The target is an acyl carrier protein from Catenulispora.

Target sequence: MTTVTPGAAVTAAVHDHIVATYAPDTEAIPHDFDLLDGGVLDSLALVSLLAWIGRRFGLPVEDLDLDPRRLHSIADIADFIAANQP

Starting binder sequence: SKKEEAVREFFFPPGFMETLRKLTDEELRLLAFLLFPNGSGAFARLRREGKRAEINKVIDEIADILKKAVADPNATADQVFDKVMEVLDAND

This is the structural model for those sequences.
Amino acid sequence: MTTVTPGAAVTAAVHDHIVATYAPDTEAIPHDFDLLDGGVLDSLALVSLLAWIGRRFGLPVEDLDLDPRRLHSIADIADFIAANQP
Amino acid sequence: SKKEEAVREFFFPPGFMETLRKLTDEELRLLAFLLFPNGSGAFARLRREGKRAEINKVIDEIADILKKAVADPNATADQVFDKVMEVLDAND
């Protein structure tokens, strides 16, 4: 059985970037908190975040089969990164 | 249509033009890349057929619409949406 799980460092990096960029008055965001429904991100913020992810983690985000509506939480984003890292 | 409504609701939120004008060219192209597969079934079909150049042509058309909208102080979200949907429908 194979699963791809993100390392704690990836999850923390994503968390810290999201807090710093999109919720700077917040100390921490639970990793399962719904960023889209919770109003932390809208679709255009998610575009900027994906561009950052591509640069930070070396992902070819333009080559991936990606439905951004499935990226609801820090955990979802970390899973996406782990599944697509070289 | 349901596809058209879904694209409008998710990709064209309130304040779309204000935010769009702040995006980099890289981010504008990434937005175009996300619009194509989520607004048209043609993306999956072309990718399955190995037609990468045709995919890139559609993405470039959408990105050009976005860039021109950023450069136009009178552009509206509705105008951008309409132009994007014309491209998506033409390639569907």
């Amino acid at each position: 059985m194979t699963t791809v799980t993100p390392g704690a460092a990836v999850t923390a990096a994503v968390h810290d970037h999201i807090v710093a960029t999109y919720a700077p008055d917040t100390e921490a965001i639970p990793h399962d908190f719904d960023l889209l429904d919770g109003g932390v991100l809208d679709s255009l913020a998610l575009v900027s975040l994906l561009a950052w992810i591509g640069r930070r983690f070396g992902l070819p985000v333009e080559d991936l089969d990606l439905d951004p509506r499935r990226l609801h939480s820090i955990a979802d984003i970390a899973d996406f990164i782990a599944a697509n890292q070289p | 249509s349901k596809k058209e409504e879904a694209v409008r609701e998710f990709f064209f939120p309130p304040g779309f033009m204000e935010t769009l004008r702040k995006l980099t060219d890289e981010e504008l192209r990434l937005l175009a890349f996300l619009l194509f597969p989520n607004g048209s079934g043609a993306f999956a079909r072309l990718r399955r057929e190995g037609k990468r150049a045709e995919i890139n042509k559609v993405i470039d058309e959408i990105a050009d619409i976005l860039k021109k909208a950023v450069a136009d102080p009178n552009a509206t979200a509705d105008q951008v949406f309409d132009k994007v949907m014309e491209v998506l429908d033409a390639n569907d």

All structures and effects on binding described here are computed predictions, not measurements.

The first variant combines Leu20Trp in the binder's second helix with Leu34Lys in its third, and predicted binding falls sharply. Originally, Leu34 rests against the target's Leu66 and Pro68, while Leu20 only grazes the target's Leu44. The variant has no reliably modelled binding position. A charge on a nonpolar patch is a plausible cause, although the bulky tryptophan may also contribute.

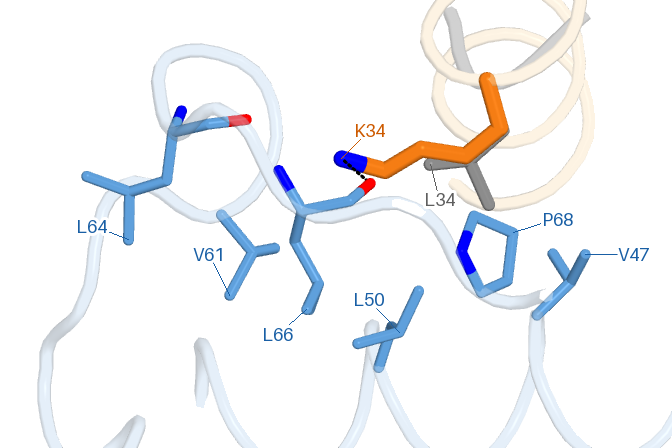
Leu34Lys near the target's Leu66 and Pro68, with the old side chain in gray, the new one in orange and target residues in blue. The close-ups each come from a single predicted structure, whose polar contacts are dashed; the text counts only contacts that most of the models share.

Were the binder to take on Phe10Met and Leu34Val, the predicted result would be a large loss of binding. Phe10, in the first helix, lies against the target's Ser43, Pro68 and Arg69; methionine retains only the backbone hydrogen bond to Ser43. The shorter Val34 reaches Pro68 but not Leu66. Both replacements remain hydrophobic, which suggests that shape matters as well as nonpolar character.

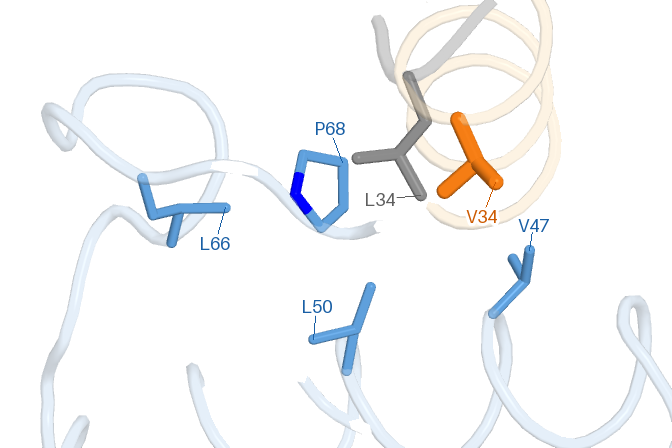
Leu34Val beside the target's Leu66 and Pro68.

The computed outcome of Leu30Pro with Arg47Pro is a steep drop in binding. In the starting binder, Leu30 sits among the target's Val47, Leu50, Ala51 and Val61, and Arg47, in the fourth helix, leans on the target's Asp65. No dependable complex emerges for the variant. Proline lacks the amide hydrogen that helical bonding requires, so either replacement could distort its helix.

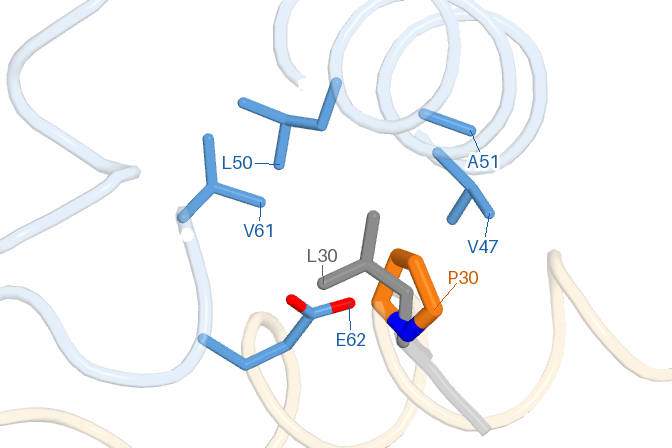
Leu30Pro among the target's Val47, Leu50, Ala51 and Val61.

For Phe33Asn with Arg47Asp, the predicted direction of binding is downward. Binder position 33 trades contact with the target's Glu62 for contact with Leu66, and Asp47 has no lasting partner where arginine met Asp65. A carboxylate probably suits this acidic stretch of the target poorly, but the two effects cannot be separated.

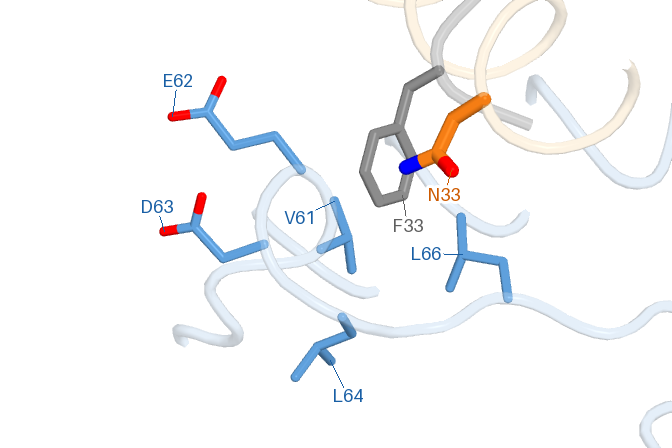
Phe33Asn near the target's Glu62 and Leu66.

Were the binder to adopt Ala6Glu and Pro37Arg, the expected result would be improved binding. Pro37, in the third helix, has no persistent contact, whereas arginine forms a salt bridge with the target's Asp65. Glu6, like the alanine before it, merely brushes the target's Arg69, and the binder's Asn38 loses its hydrogen bond to that residue. The new charge pair may explain the gain, as may relieving a helix of proline. Both replacements are carried forward in the current lead.

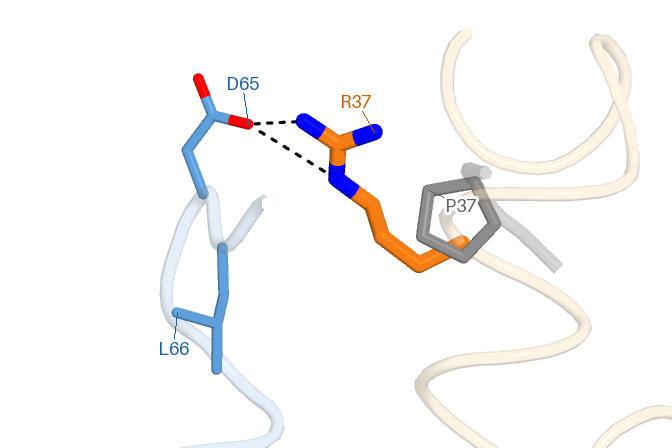
Pro37Arg beside the target's Asp65 and Leu66.

The outcome of Glu27Met with Arg47Glu is a predicted loss of binding. Methionine lies against the target's Ser48 and Ala51 but cannot reproduce the hydrogen bond from Glu27 to Ser48. Glu47 gives up the hydrogen bond that arginine makes in the current lead to the backbone of the target's Asp63. The missing bonds, or another negative charge near the acidic loop, could be responsible.

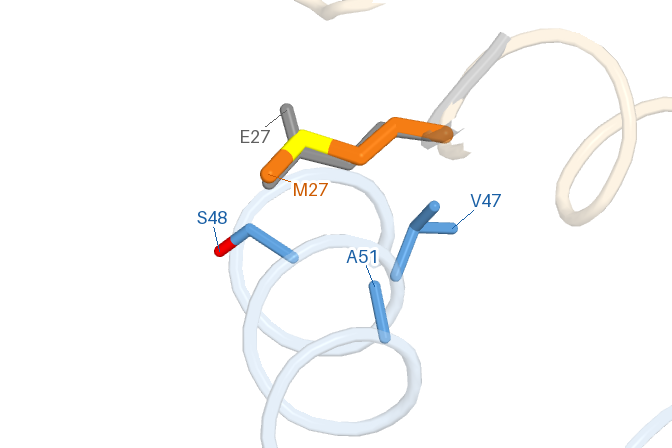
Glu27Met facing the target's Val47, Ser48 and Ala51.

With Thr19Asn and Asn38Gln, modelled binding moves upward. In the binder's second helix, Asn19 preserves threonine's contact with the target's Leu44 and adds a hydrogen bond to Asp42. Asn38 only skims the target's residues 66 to 69, but glutamine, one methylene longer, settles against Asp67 and Pro68 and hydrogen bonds to Arg69 and the Leu66 backbone. Both amides appear well placed for their polar partners, and the pair joins the current lead.

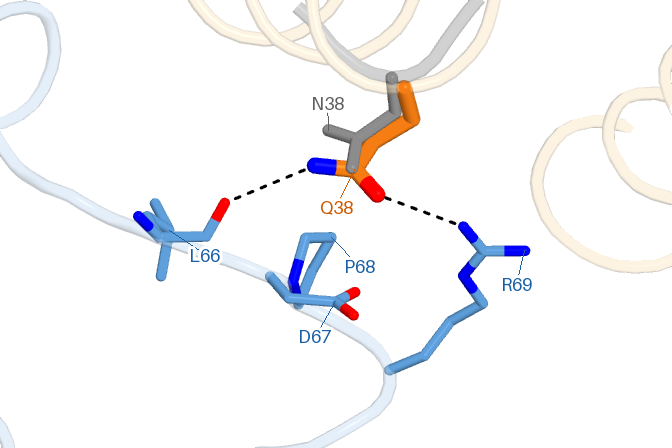
Asn38Gln along the target's Leu66, Asp67, Pro68 and Arg69.

Introducing Phe10Leu and Arg29Lys would, by prediction, weaken binding greatly. Leu10 keeps the backbone hydrogen bond to the target's Ser43 and the contact with Arg69, but no longer packs against Ser43 or Pro68. Lys29, though still positive, does not sustain arginine's salt bridge with the target's Glu62. The binder's Gln38 also loses its hold on Leu66 and Pro68, so these conservative replacements seem to unsettle their surroundings.

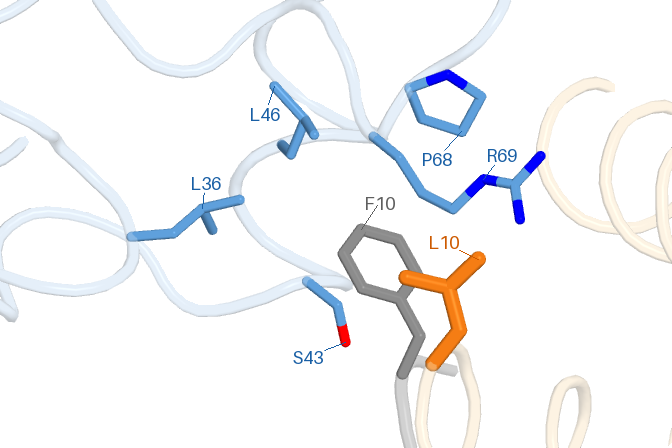
Phe10Leu near the target's Ser43, Pro68 and Arg69.

The expected outcome of Leu31Trp with Arg37Trp is a large loss of binding. Trp31 adds the target's Leu44 to leucine's contact with Val47. Trp37 lies along the target's Asp65, Leu66 and Asp67, but forfeits arginine's salt bridge and its hydrogen bonds to the Leu64 and Leu66 backbone. The binder's Asn19 also parts from Asp42 and Leu44. The large rings may gain surface contact at the expense of better fitting interactions.

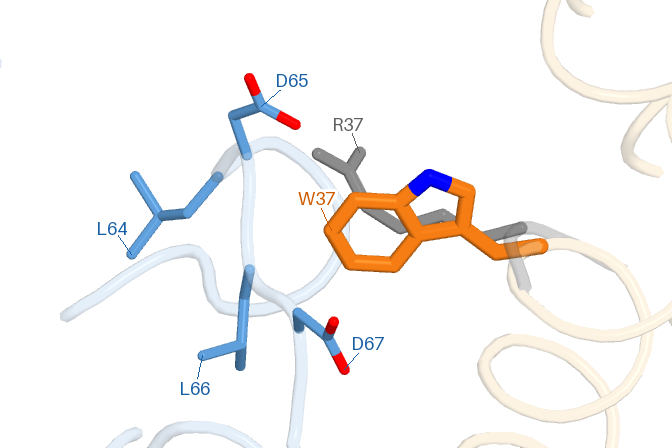
Arg37Trp along the target's Leu64, Asp65, Leu66 and Asp67.

For Glu26Phe with Arg47Gln, the computed trend in binding is downward. Glu26, in the binder's third helix, forms a salt bridge with the target's Arg55; phenylalanine instead rests on Ala51 and Glu62. Gln47 loses the hydrogen bond to the backbone of the target's Asp63. The added nonpolar contact apparently does not repay the loss of these polar links.

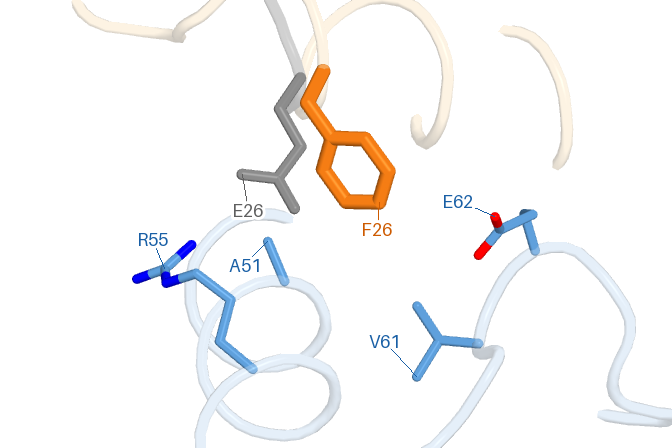
Glu26Phe near the target's Ala51, Arg55 and Glu62.

Were the binder to carry Phe10Ala and Arg29Gln, predicted binding would be far weaker. Alanine, like leucine, keeps the Ser43 hydrogen bond and the Arg69 contact while losing the packing against the target's Ser43 and Pro68. Neutral Gln29 cannot form the salt bridge with the target's Glu62. The binder's Leu34 and Gln38 both disengage from Leu66, perhaps because the ring at position 10 helps seat this part of the interface.

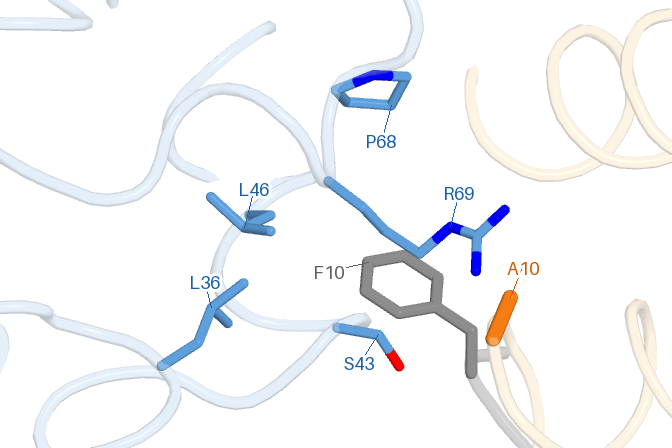
Phe10Ala near the target's Ser43, Pro68 and Arg69.

The modelled outcome of Phe10Asp with Phe16Tyr is a severe loss of binding. Asp10 retains only the backbone hydrogen bond to the target's Ser43, while Tyr16 touches the target's Leu44 just as phenylalanine does. Suspicion therefore falls mainly on position 10. Methionine, leucine, alanine and aspartate all lose the Pro68 contact, consistent with a need for an aromatic face against the proline ring, although each comes with a second replacement.

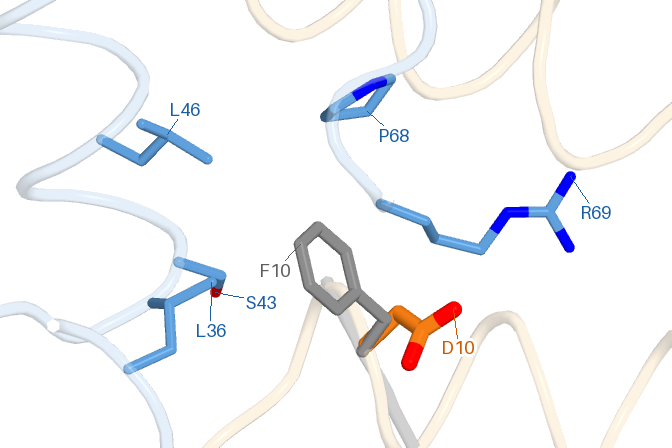
Phe10Asp near the target's Ser43, Pro68 and Arg69.

Under Glu27Gln and Arg37Gln, predicted binding stays about level. Gln27 still touches the target's Ser48 but loses the hydrogen bond. Of arginine's interactions at binder position 37, glutamine retains only the hydrogen bond to the target's Leu64 backbone. The contacts do not explain this tolerance, but it suggests that neither the Ser48 hydrogen bond nor the Asp65 salt bridge is indispensable. The current lead is kept.

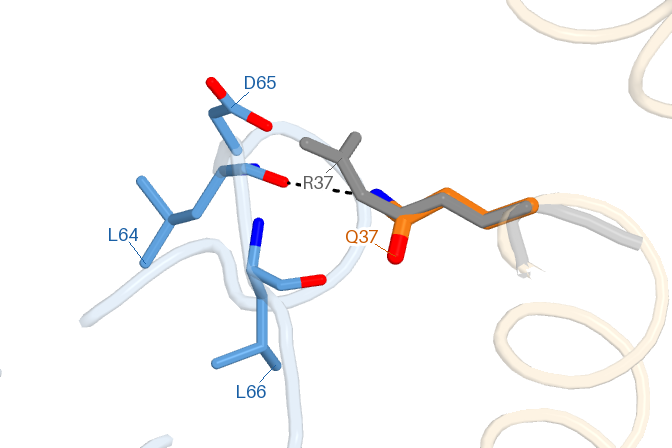
Arg37Gln beside the target's Leu64, Asp65 and Leu66.

Were the binder to take on Leu23Phe and Arg47His, no real change in binding would be expected. From a binder loop, Phe23 extends leucine's contact with the target's Leu44 to include Val47. However, His47 lacks the hydrogen bond to the target's Asp63, and the binder's Asn19 loses Asp42 and Leu44. Gains and losses may cancel, and the earlier declines cannot simply be assigned to removing Arg47. Neither replacement is retained.

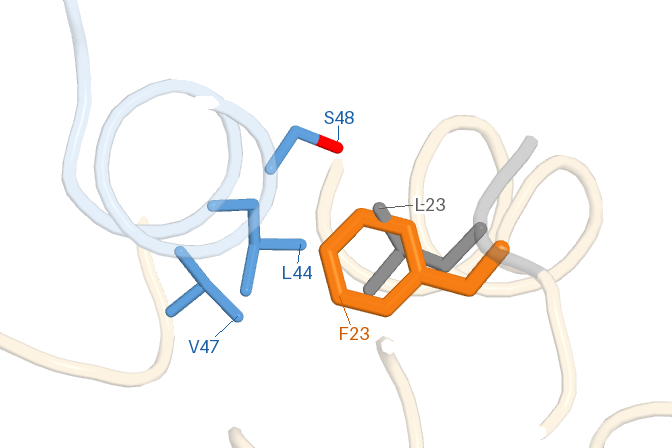
Leu23Phe near the target's Leu44, Val47 and Ser48.

The predicted outcome of Phe33Ser with Ile59Val is a gain in binding. Ser33 maintains contact with the target's Glu62, and Val59, in the fifth helix, just reaches that residue where isoleucine has no regular contact. The binder's Arg29 and Leu30 now also pack against Glu62, although Arg37 loses its bond to the Leu66 backbone. Smaller side chains may let the glutamate nestle closer, though neither replacement can be credited alone. Both enter the current lead.

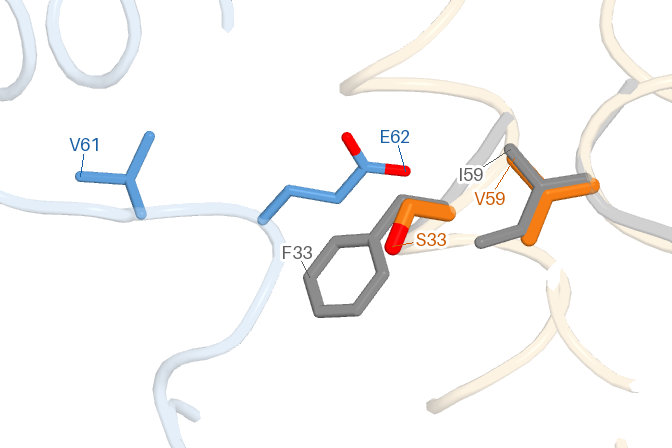
Phe33Ser and Ile59Val near the target's Val61 and Glu62.

With Phe16Ala and Leu30Ser, computed binding declines steeply. In the current lead, Phe16 covers the target's Leu44, and Leu30 contacts Val47, Leu50, Ala51, Val61 and Glu62. The variant cannot be placed on the target with confidence. Both replacements strip away hydrophobic bulk, probably leaving these largely nonpolar surfaces without adequate partners.

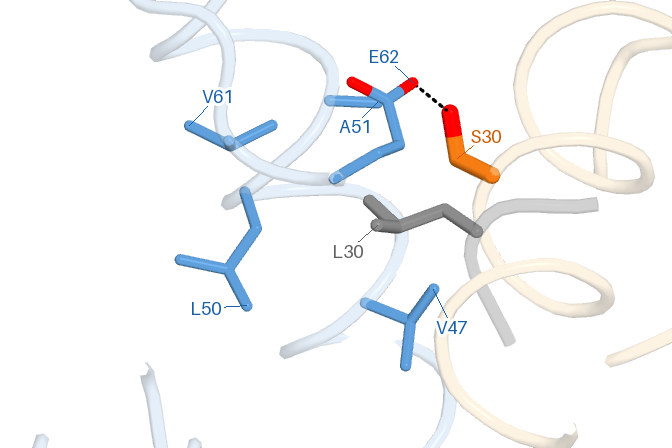
Leu30Ser among the target's Val47, Leu50, Ala51, Val61 and Glu62.

The best design overall carries Ala6Glu, Thr19Asn, Phe33Ser, Pro37Arg, Asn38Gln and Ile59Val. It is predicted to bind far better than the starting binder, through a confidently modelled interface in which Glu6 now forms a salt bridge with the target's Arg69.

Final binder sequence: SKKEEEVREFFFPPGFMENLRKLTDEELRLLASLLFRQGSGAFARLRREGKRAEINKVVDEIADILKKAVADPNATADQVFDKVMEVLDAND

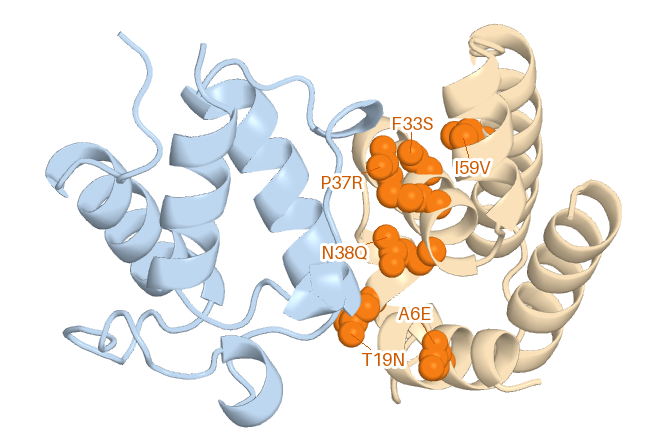
The final complex, with the target in pale blue, the binder in pale orange and the side chains that differ from the start as orange spheres.

Although paired replacements leave individual contributions uncertain, the predictions favor a binder that preserves its hydrophobic anchors. These are phenylalanine at position 10 against the target's Ser43, Pro68 and Arg69, leucine at 30 among Val47, Leu50, Ala51 and Val61, and leucine at 34 on Leu66 and Pro68. The binder's Phe16 and Leu31 extend this cover to the target's Leu44 and Val47.

Around this core, the predictions favor polar side chains matched to the target. Binder glutamates at 6 and 26 meet Arg69 and Arg55, arginines at 29 and 52 meet Glu62 and Asp63, and arginine, or perhaps glutamine, at 37 engages the loop around Asp65. Asparagine at 19 and glutamine at 38 supply hydrogen bonds, while the smaller serine at 33 and valine at 59 sit well together beside Glu62. The predictions argue against shrinking or charging the anchors, introducing helical prolines, placing acidic residues at binder position 47, and trading polar links for bulky aromatic contact.